Designing a minibinder against bacterial ferredoxin

Target sequence, bacterial ferredoxin: MPHQTHTSTAMNDCIQQCLACYTTCQQTALTHCLELGGEHVEPTHFRLMIDCAEVCRSAAALMANGSAFHAAQCVVCADICRACAESCKRVGDMDNCVQACERCAESCEAMASGGGRSATGHTAGTSARAS

Starting binder sequence: GVKEEVREFFEEHFGDDDFEAVLEFLELIEKMENDEADEEVFEQFFELFQILARRVMLALLNDGISEELYRRAIRLFRRALRLYKRKRRRRRR

This is the structural model for those sequences.
């Protein structure tokens, strides 16, 4: 009997942002960028677009699978999304990708740090001492 | 046309494993060129286009050997994409 994985609302939102970023970056690179040429197919920029799409797809999959490694992948995903957004800003005419990458990066950054609890500002590391 | 240019590019630069996927891609291009494409053919083309274009472009980026080949691949896939857009728009009329 299949088991449904339990994911939080925040994780579900992050999964959706990653999937949106994946499809946006891949399709834009392979359609819009190919048609425009020039700076839009410059090797460094084009690779970032494809790398970003692949890491976003992978991050979404790890979250959906309940992988213990999803937070680490979200760190990488956020970093690549930030780099891709900056490259898209530089070449121009990439507003949809900039927005998708920035939203995805923000969500992944929150997901990567969420296990540490933002309330640890109380340094309630004393809970570990309750051992 | 587009079919023969795609066939020639892949035969010259890519191996047998890619060739089976390329044969399917060529069949879809032929259907579009002959106005025999239905919605399923257009959807299959776009999916396979993304797979093949991504694979080829990454291979050329990773080797970095031939800027001319990179530009040729871009022109090739751009032409295939333009054929798809033209034929899909025409069918919707």
């Amino acid at each position: 009997m299949p088991h449904q994985t339990h994911t939080s609302t925040a994780m579900n939102d992050c999964i959706q942002q990653c999937l949106a970023c994946y499809t946006t970056c891949q399709q834009t690179a392979l359609t819009h960028c190919l048609e425009l040429g020039g700076e839009h197919v410059e090797p460094t920029h084009f690779r970032l677009m494809i790398d970003c799409a692949e890491v976003c797809r992978s991050a979404a999959a790890l979250m959906a699978n309940g992988s213990a490694f999803h937070a680490a992948q979200c760190v990488v995903c956020a970093d690549i999304c930030r780099a891709c957004a900056e490259s898209c800003k530089r070449v121009g005419d990439m507003d949809n990708c900039v927005q998708a990458c920035e939203r995805c990066a923000e969500s992944c950054e929150a997901m990567a740090s969420g296990g540490g609890r933002s309330a640890t500002g109380h340094t309630a590391g004393t809970s570990a001492r309750a051992s | 046309g587009v079919k023969e240019e795609v066939r020639e590019f892949f035969e010259e630069h890519f191996g047998d494993d890619d060739f089976e996927a390329v044969l399917e891609f060529l069949e879809l291009i032929e259907k579009m060129e002959n106005d025999e494409a239905d919605e399923e053919v257009f959807e299959q083309f776009f999916e396979l286009f993304q797979i093949l274009a991504r694979r080829v472009m990454l291979a050329l980026l990773n080797d970095g050997i031939s800027e001319e080949l990179y530009r040729r691949a871009i022109r090739l896939f751009r032409r295939a994409l333009r054929l798809y857009k033209r034929k899909r728009r025409r069918r919707r009329r």

All structures and outcomes here are computed rather than measured, so read every effect on binding as a prediction.

1. M57I changes a methionine in the binder's third helix that rests against target Phe46. The variant scores about level with the starting design and is not kept. Isoleucine still meets Phe46, suggesting that a branched hydrophobic side chain can do the same job.

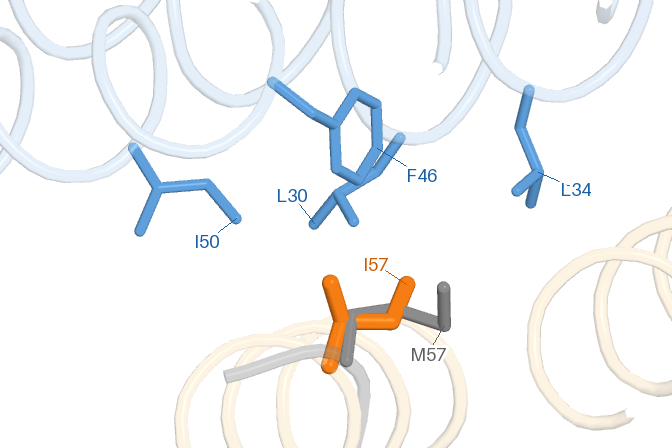
M57I, with the old side chain gray, the new one orange, and target Leu30, Leu34, Phe46 and Ile50 blue. These views use one predicted model apiece and draw its polar contacts as dashes; a bond that most other predictions lack is treated as absent in the text.

2. R78L and K85S alter the binder's fourth helix, where Arg78 hydrogen-bonds to the backbone of target Leu34 and touches Glu35, and Lys85 forms a salt bridge with that glutamate. The pair scores far below the start. Leu78 keeps only the Glu35 contact and Ser85 has no steady partner. Removing two positive charges beside an acidic residue is probably costly.

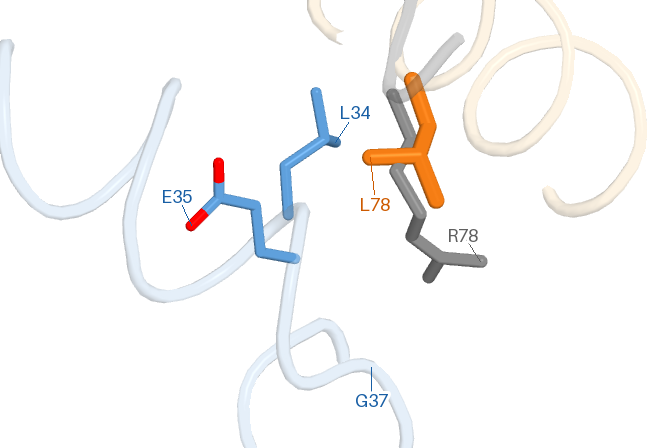
R78L beside target Leu34, Glu35 and Gly37.

3. L61K replaces a third-helix leucine that lies against target Pro43 and Arg47 and hydrogen-bonds to the latter through its backbone. This scores below the start. Lysine only grazes Arg47, and binder Leu58 loses target Ile50. A positive side chain may be a poor neighbor for arginine.

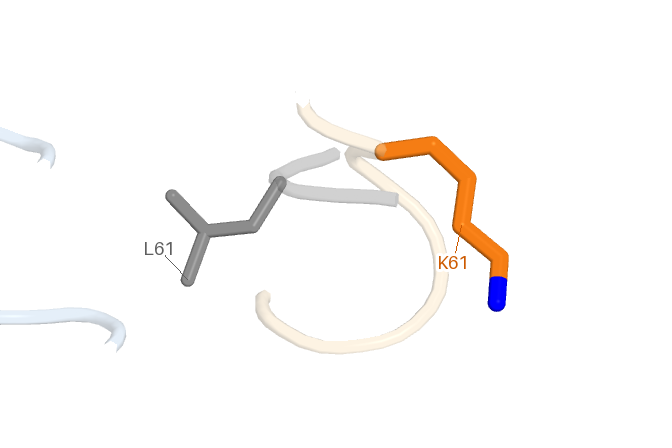
L61K, with the old binder overlaid on the new pose.

4. L61E gives the same leucine's place, beside target Pro43 and Arg47, to a negative residue. It too scores below the start. Glu61 touches Arg47 but sits near target Asp51, so repulsion and the lost Pro43 contact may outweigh any attraction to the arginine.

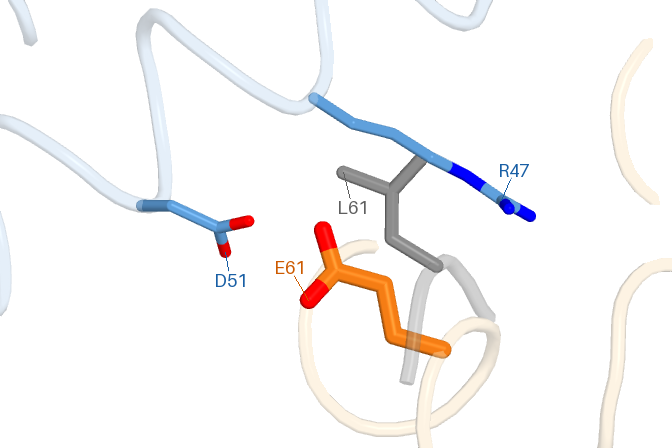
L61E near target Arg47 and Asp51, with the old binder overlaid on the new pose.

5. N62E, R78W and L81Q come together. Binder Asn62 hydrogen-bonds to target Arg47, Arg78 bonds to the target's Leu34 backbone, and Leu81 lies against target Thr31 and Glu35. The result falls far below the start. Gln81 gains a hydrogen bond to the backbone of target Leu30, but Glu62 disengages and Trp78 touches Leu34 and Glu35 without bonding. The lost bonds may matter, though no single mutation can be blamed.

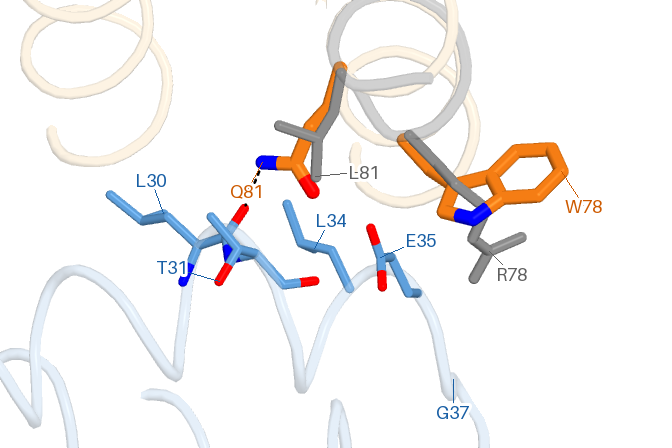
L81Q and R78W with target Leu30, Thr31, Leu34 and Glu35.

6. F77H changes a fourth-helix phenylalanine that only brushes target Leu34. The variant scores far below the start. Histidine makes fuller contact with Leu34, while binder Phe49 loses target Leu30. A more polar ring may unsettle this hydrophobic cluster, although the contacts hardly explain so large a drop.

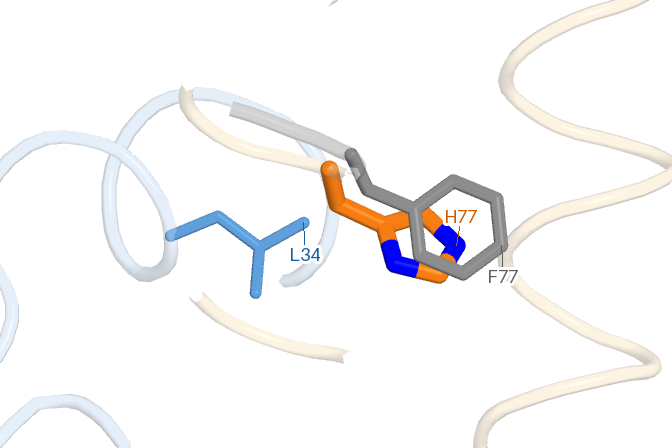
F77H next to target Leu34.

7. F49L, A53V and L81I exchange hydrophobic residues. Binder Phe49 rests on target Leu30, Ala53 just reaches it, and Leu81 meets target Thr31 and Glu35. Together they score below the start. Val53 engages target Leu30 and Phe46, and Ile81 keeps its partners, but Leu49 makes only glancing contact and binder Arg54 and Leu58 leave target Ile50. These losses plausibly outweigh the gains.

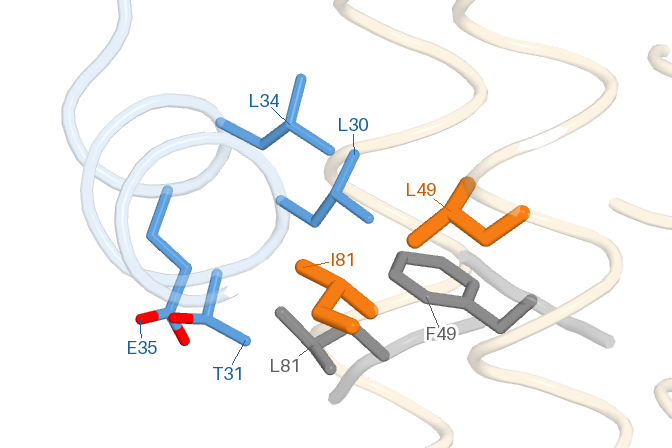
L81I and F49L with target Leu30, Thr31, Leu34 and Glu35.

8. V22A, Q50L and R88Y involve only one binder residue with a steady target contact, Gln50, which touches target Leu30. The score is essentially unchanged, and the start remains the best design so far. Leu50 keeps Leu30 and picks up target Gln27 as binder Phe46 lets go of it, perhaps an even trade.

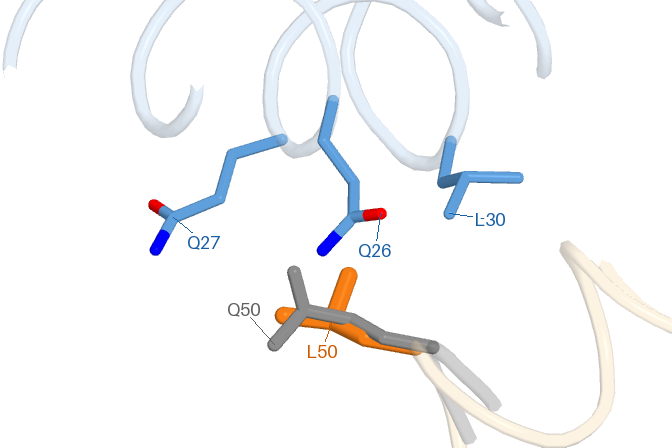
Q50L beside target Gln26, Gln27 and Leu30.

9. F46Q, F49L and Q50E alter the third helix, where binder Phe46 covers target Gln27 and Thr31, and Phe49 and Gln50 meet target Leu30. This variant lands far below the start. It cannot be placed reliably on the target, so its contacts are unknown. Losing both aromatic rings may remove too much nonpolar surface.

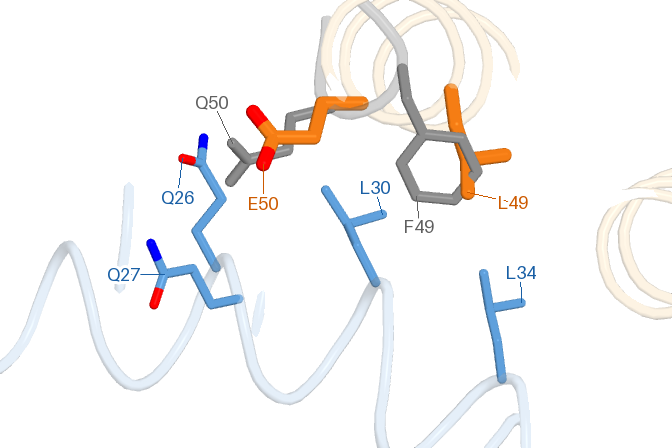
Q50E and F49L with target Gln26, Gln27, Leu30 and Leu34.

10. L23E changes a second-helix leucine with no steady target contact, and M57L changes the methionine against target Phe46. The pair scores above the start and becomes the best design so far. Leu57 still meets Phe46 and Glu23 stays off the interface, so the contacts do not explain the gain. Leucine may fit better, but neither mutation is tested alone.

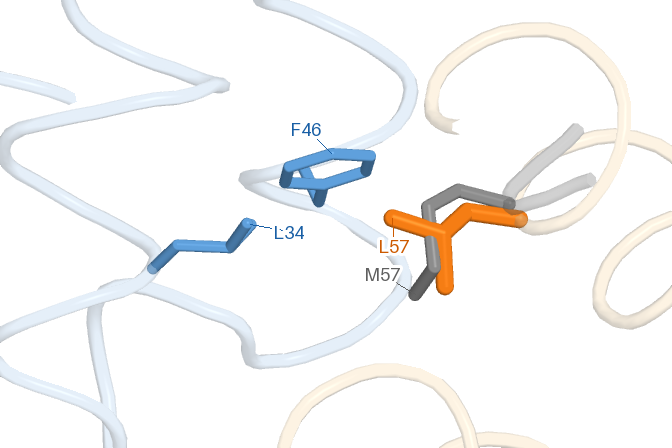
M57L near target Leu34 and Phe46.

11. F77Y adds a hydroxyl to the binder ring that skims target Leu34. It scores below the best design so far. Tyrosine touches Leu34 just as lightly, leaving no clear cause in the contacts. Taken with histidine, it suggests that this position prefers a wholly nonpolar ring.

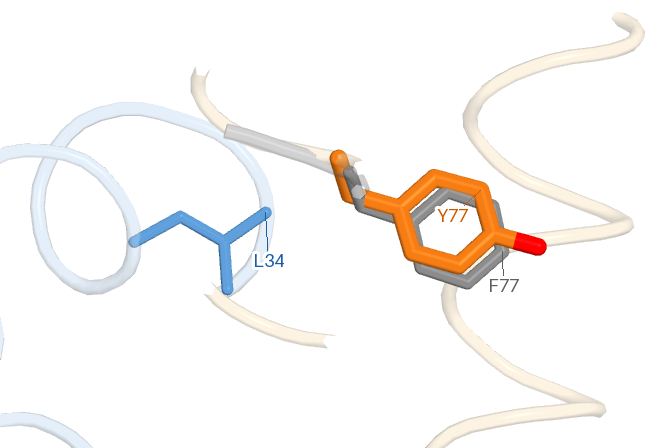
F77Y next to target Leu34.

12. F49I, Y70L and R78L replace binder Phe49, which meets target Leu30, and Tyr70 and Arg78, which hydrogen-bond to the target backbone at Val41 and Leu34, respectively. The combination scores far below the best design so far. No dependable binding arrangement emerges. Leucine side chains cannot form either hydrogen bond, which may be part of the reason.

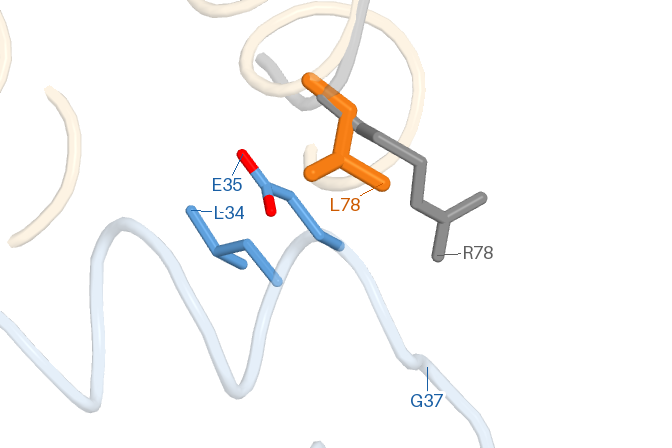
R78L with target Leu34, Glu35 and Gly37.

13. A53V, L61Q and L81A change binder Ala53, which grazes target Leu30, Leu61, against target Pro43 and Arg47, and Leu81, against target Thr31 and Glu35. The variant scores above the best design so far, and all three mutations carry forward. The binder shifts: Val53 settles against target Phe46 and Ile50, Gln50 hydrogen-bonds to target Gln26, and Gln61 and Ala81 make only light contact. Since A53V also appears in the lower-scoring seventh variant, any benefit from valine probably depends on the accompanying mutations.

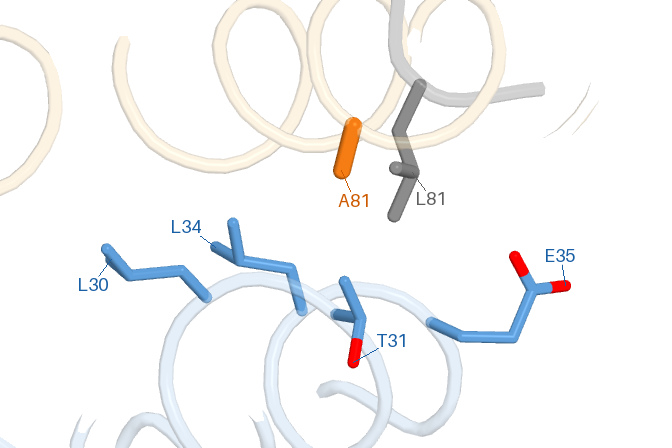
L81A beside target Leu30, Thr31, Leu34 and Glu35.

14. F49R, L57Q and Y70H span both contacting helices. Binder Phe49 now lies on target Leu30 and Leu34, Leu57 on target Pro43, Phe46 and Arg47, and Tyr70 bonds to the target's Val41 backbone. The score drops far below the best design so far. The binder's placement becomes uncertain, plausibly because charged and polar groups now face a largely hydrophobic surface.

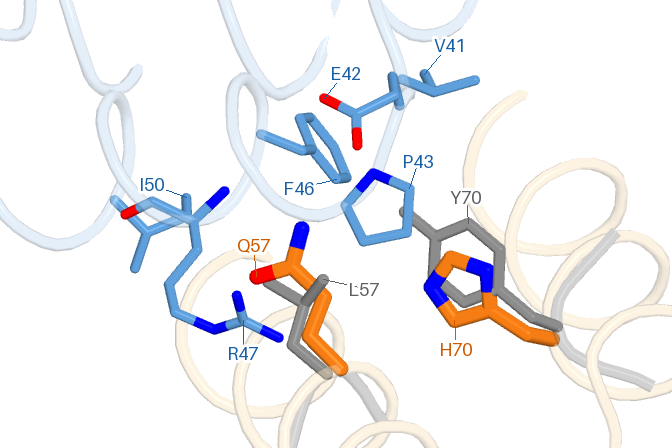
L57Q and Y70H overlaid on the earlier design's pose, with target Val41, Pro43, Phe46 and Arg47.

15. V53G removes the third-helix side chain that sits against target Phe46 and Ile50. This mutation alone scores far below the best design so far. Glycine makes no lasting target contact, so it probably leaves a cavity, and its flexibility may also weaken the helix.

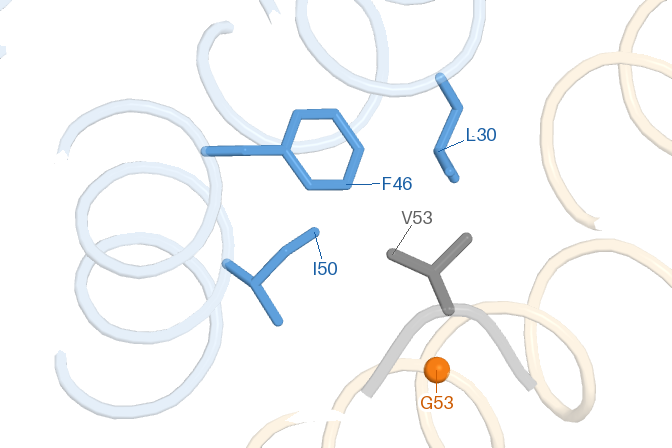
V53G with target Leu30, Phe46 and Ile50.

16. E47D shortens a binder glutamate that skims target Gln26 and Arg57, while Y70P replaces the tyrosine that bonds to target Val41 and rests on Pro43. They score far below the best design so far. Pro70 still touches Pro43 but loses the hydrogen bond, and Asp47 has no steady partner. Proline may also distort the fourth helix.

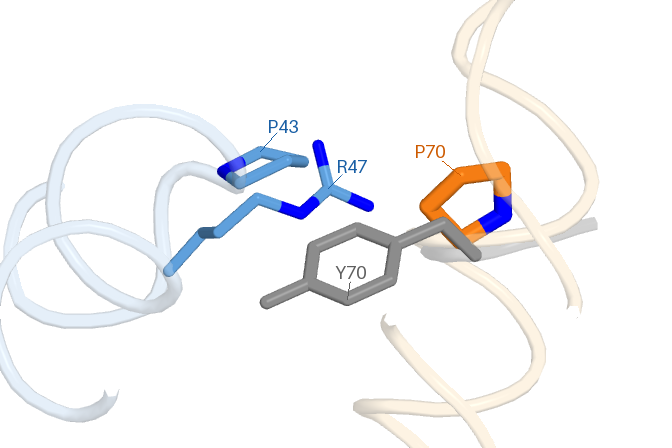
Y70P near target Pro43 and Arg47, with the old binder overlaid on the new pose.

17. L60Y and Y70S change two binder residues that touch target Pro43, the second also bonding to the Val41 backbone. This pair comes in far below the best design so far. Its position on the target is too uncertain to assign contacts. Serine is probably too short to reach Val41, and Tyr60 may crowd Pro43.

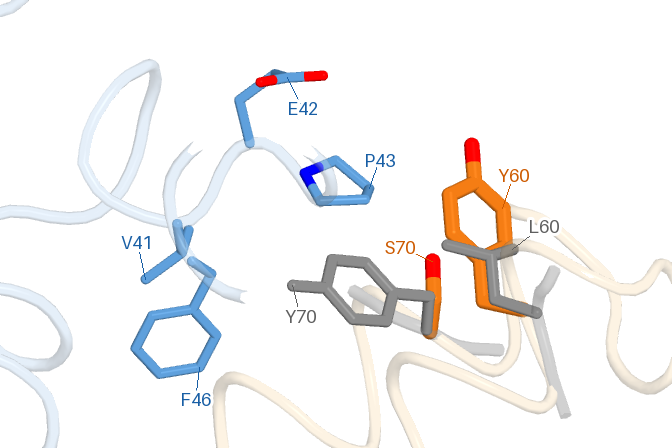
Y70S and L60Y overlaid on the earlier design's pose, with target Val41, Glu42, Pro43 and Phe46.

18. F46M replaces the third-helix ring that now spans target Gln26, Gln27, Leu30 and Thr31. The variant scores above the best design so far and is kept. Met46 retains all but Thr31, and binder Tyr84 gains a hydrogen bond to Gln27. The slimmer, flexible side chain may preserve the packing while making room for that bond.

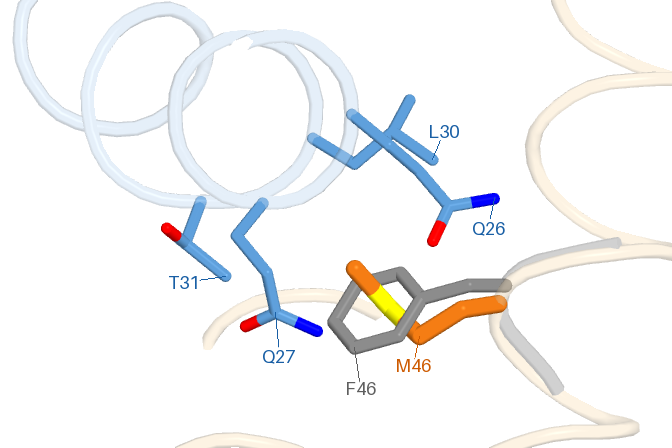
F46M beside target Gln26, Gln27, Leu30 and Thr31.

The best design overall carries L23E, F46M, A53V, M57L, L61Q and L81A. It scores far above the start, and its interface is predicted with confidence.

Final binder sequence: GVKEEVREFFEEHFGDDDFEAVEEFLELIEKMENDEADEEVFEQFMELFQILVRRVLLALQNDGISEELYRRAIRLFRRAARLYKRKRRRRRR

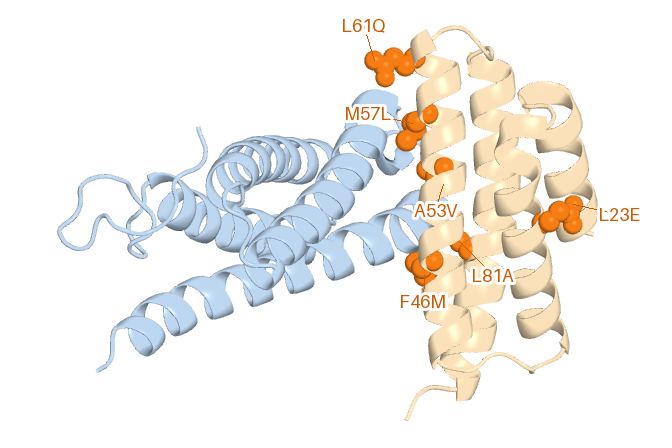
The final complex, with the target pale blue, the binder pale orange and the side chains that differ from the start as orange spheres.

The predictions favor a binder whose third and fourth helices cover the target's Leu30, Leu34, Pro43, Phe46 and Ile50 with well-fitted hydrophobic side chains. On the binder, that means flexible methionine at 46, phenylalanine at 49 and 77, compact valine at 53, and aliphatic residues at 57, 60 and 74. Single mutations support the choices at 46, 53 and 77 most directly, whereas Leu57, Gln61 and Ala81 are favored only as parts of combinations.

Around this core, the predictions favor polar side chains long enough to reach their partners. Binder Tyr70 and Arg78 hydrogen-bond to the target backbone, and every variant replacing either scores far lower, though always with other mutations present. In the final model, binder Gln50 bonds to target Gln26 and Glu54, Gln61 to target Arg47, and Tyr84 to target Gln27, while binder Arg54 and Arg82 form salt bridges with target Glu54 and Glu35. The predictions argue against glycine at binder position 53, a charge at 61, a polar ring at 77, and combinations that make the core polar or strip positive charge from around target Glu35.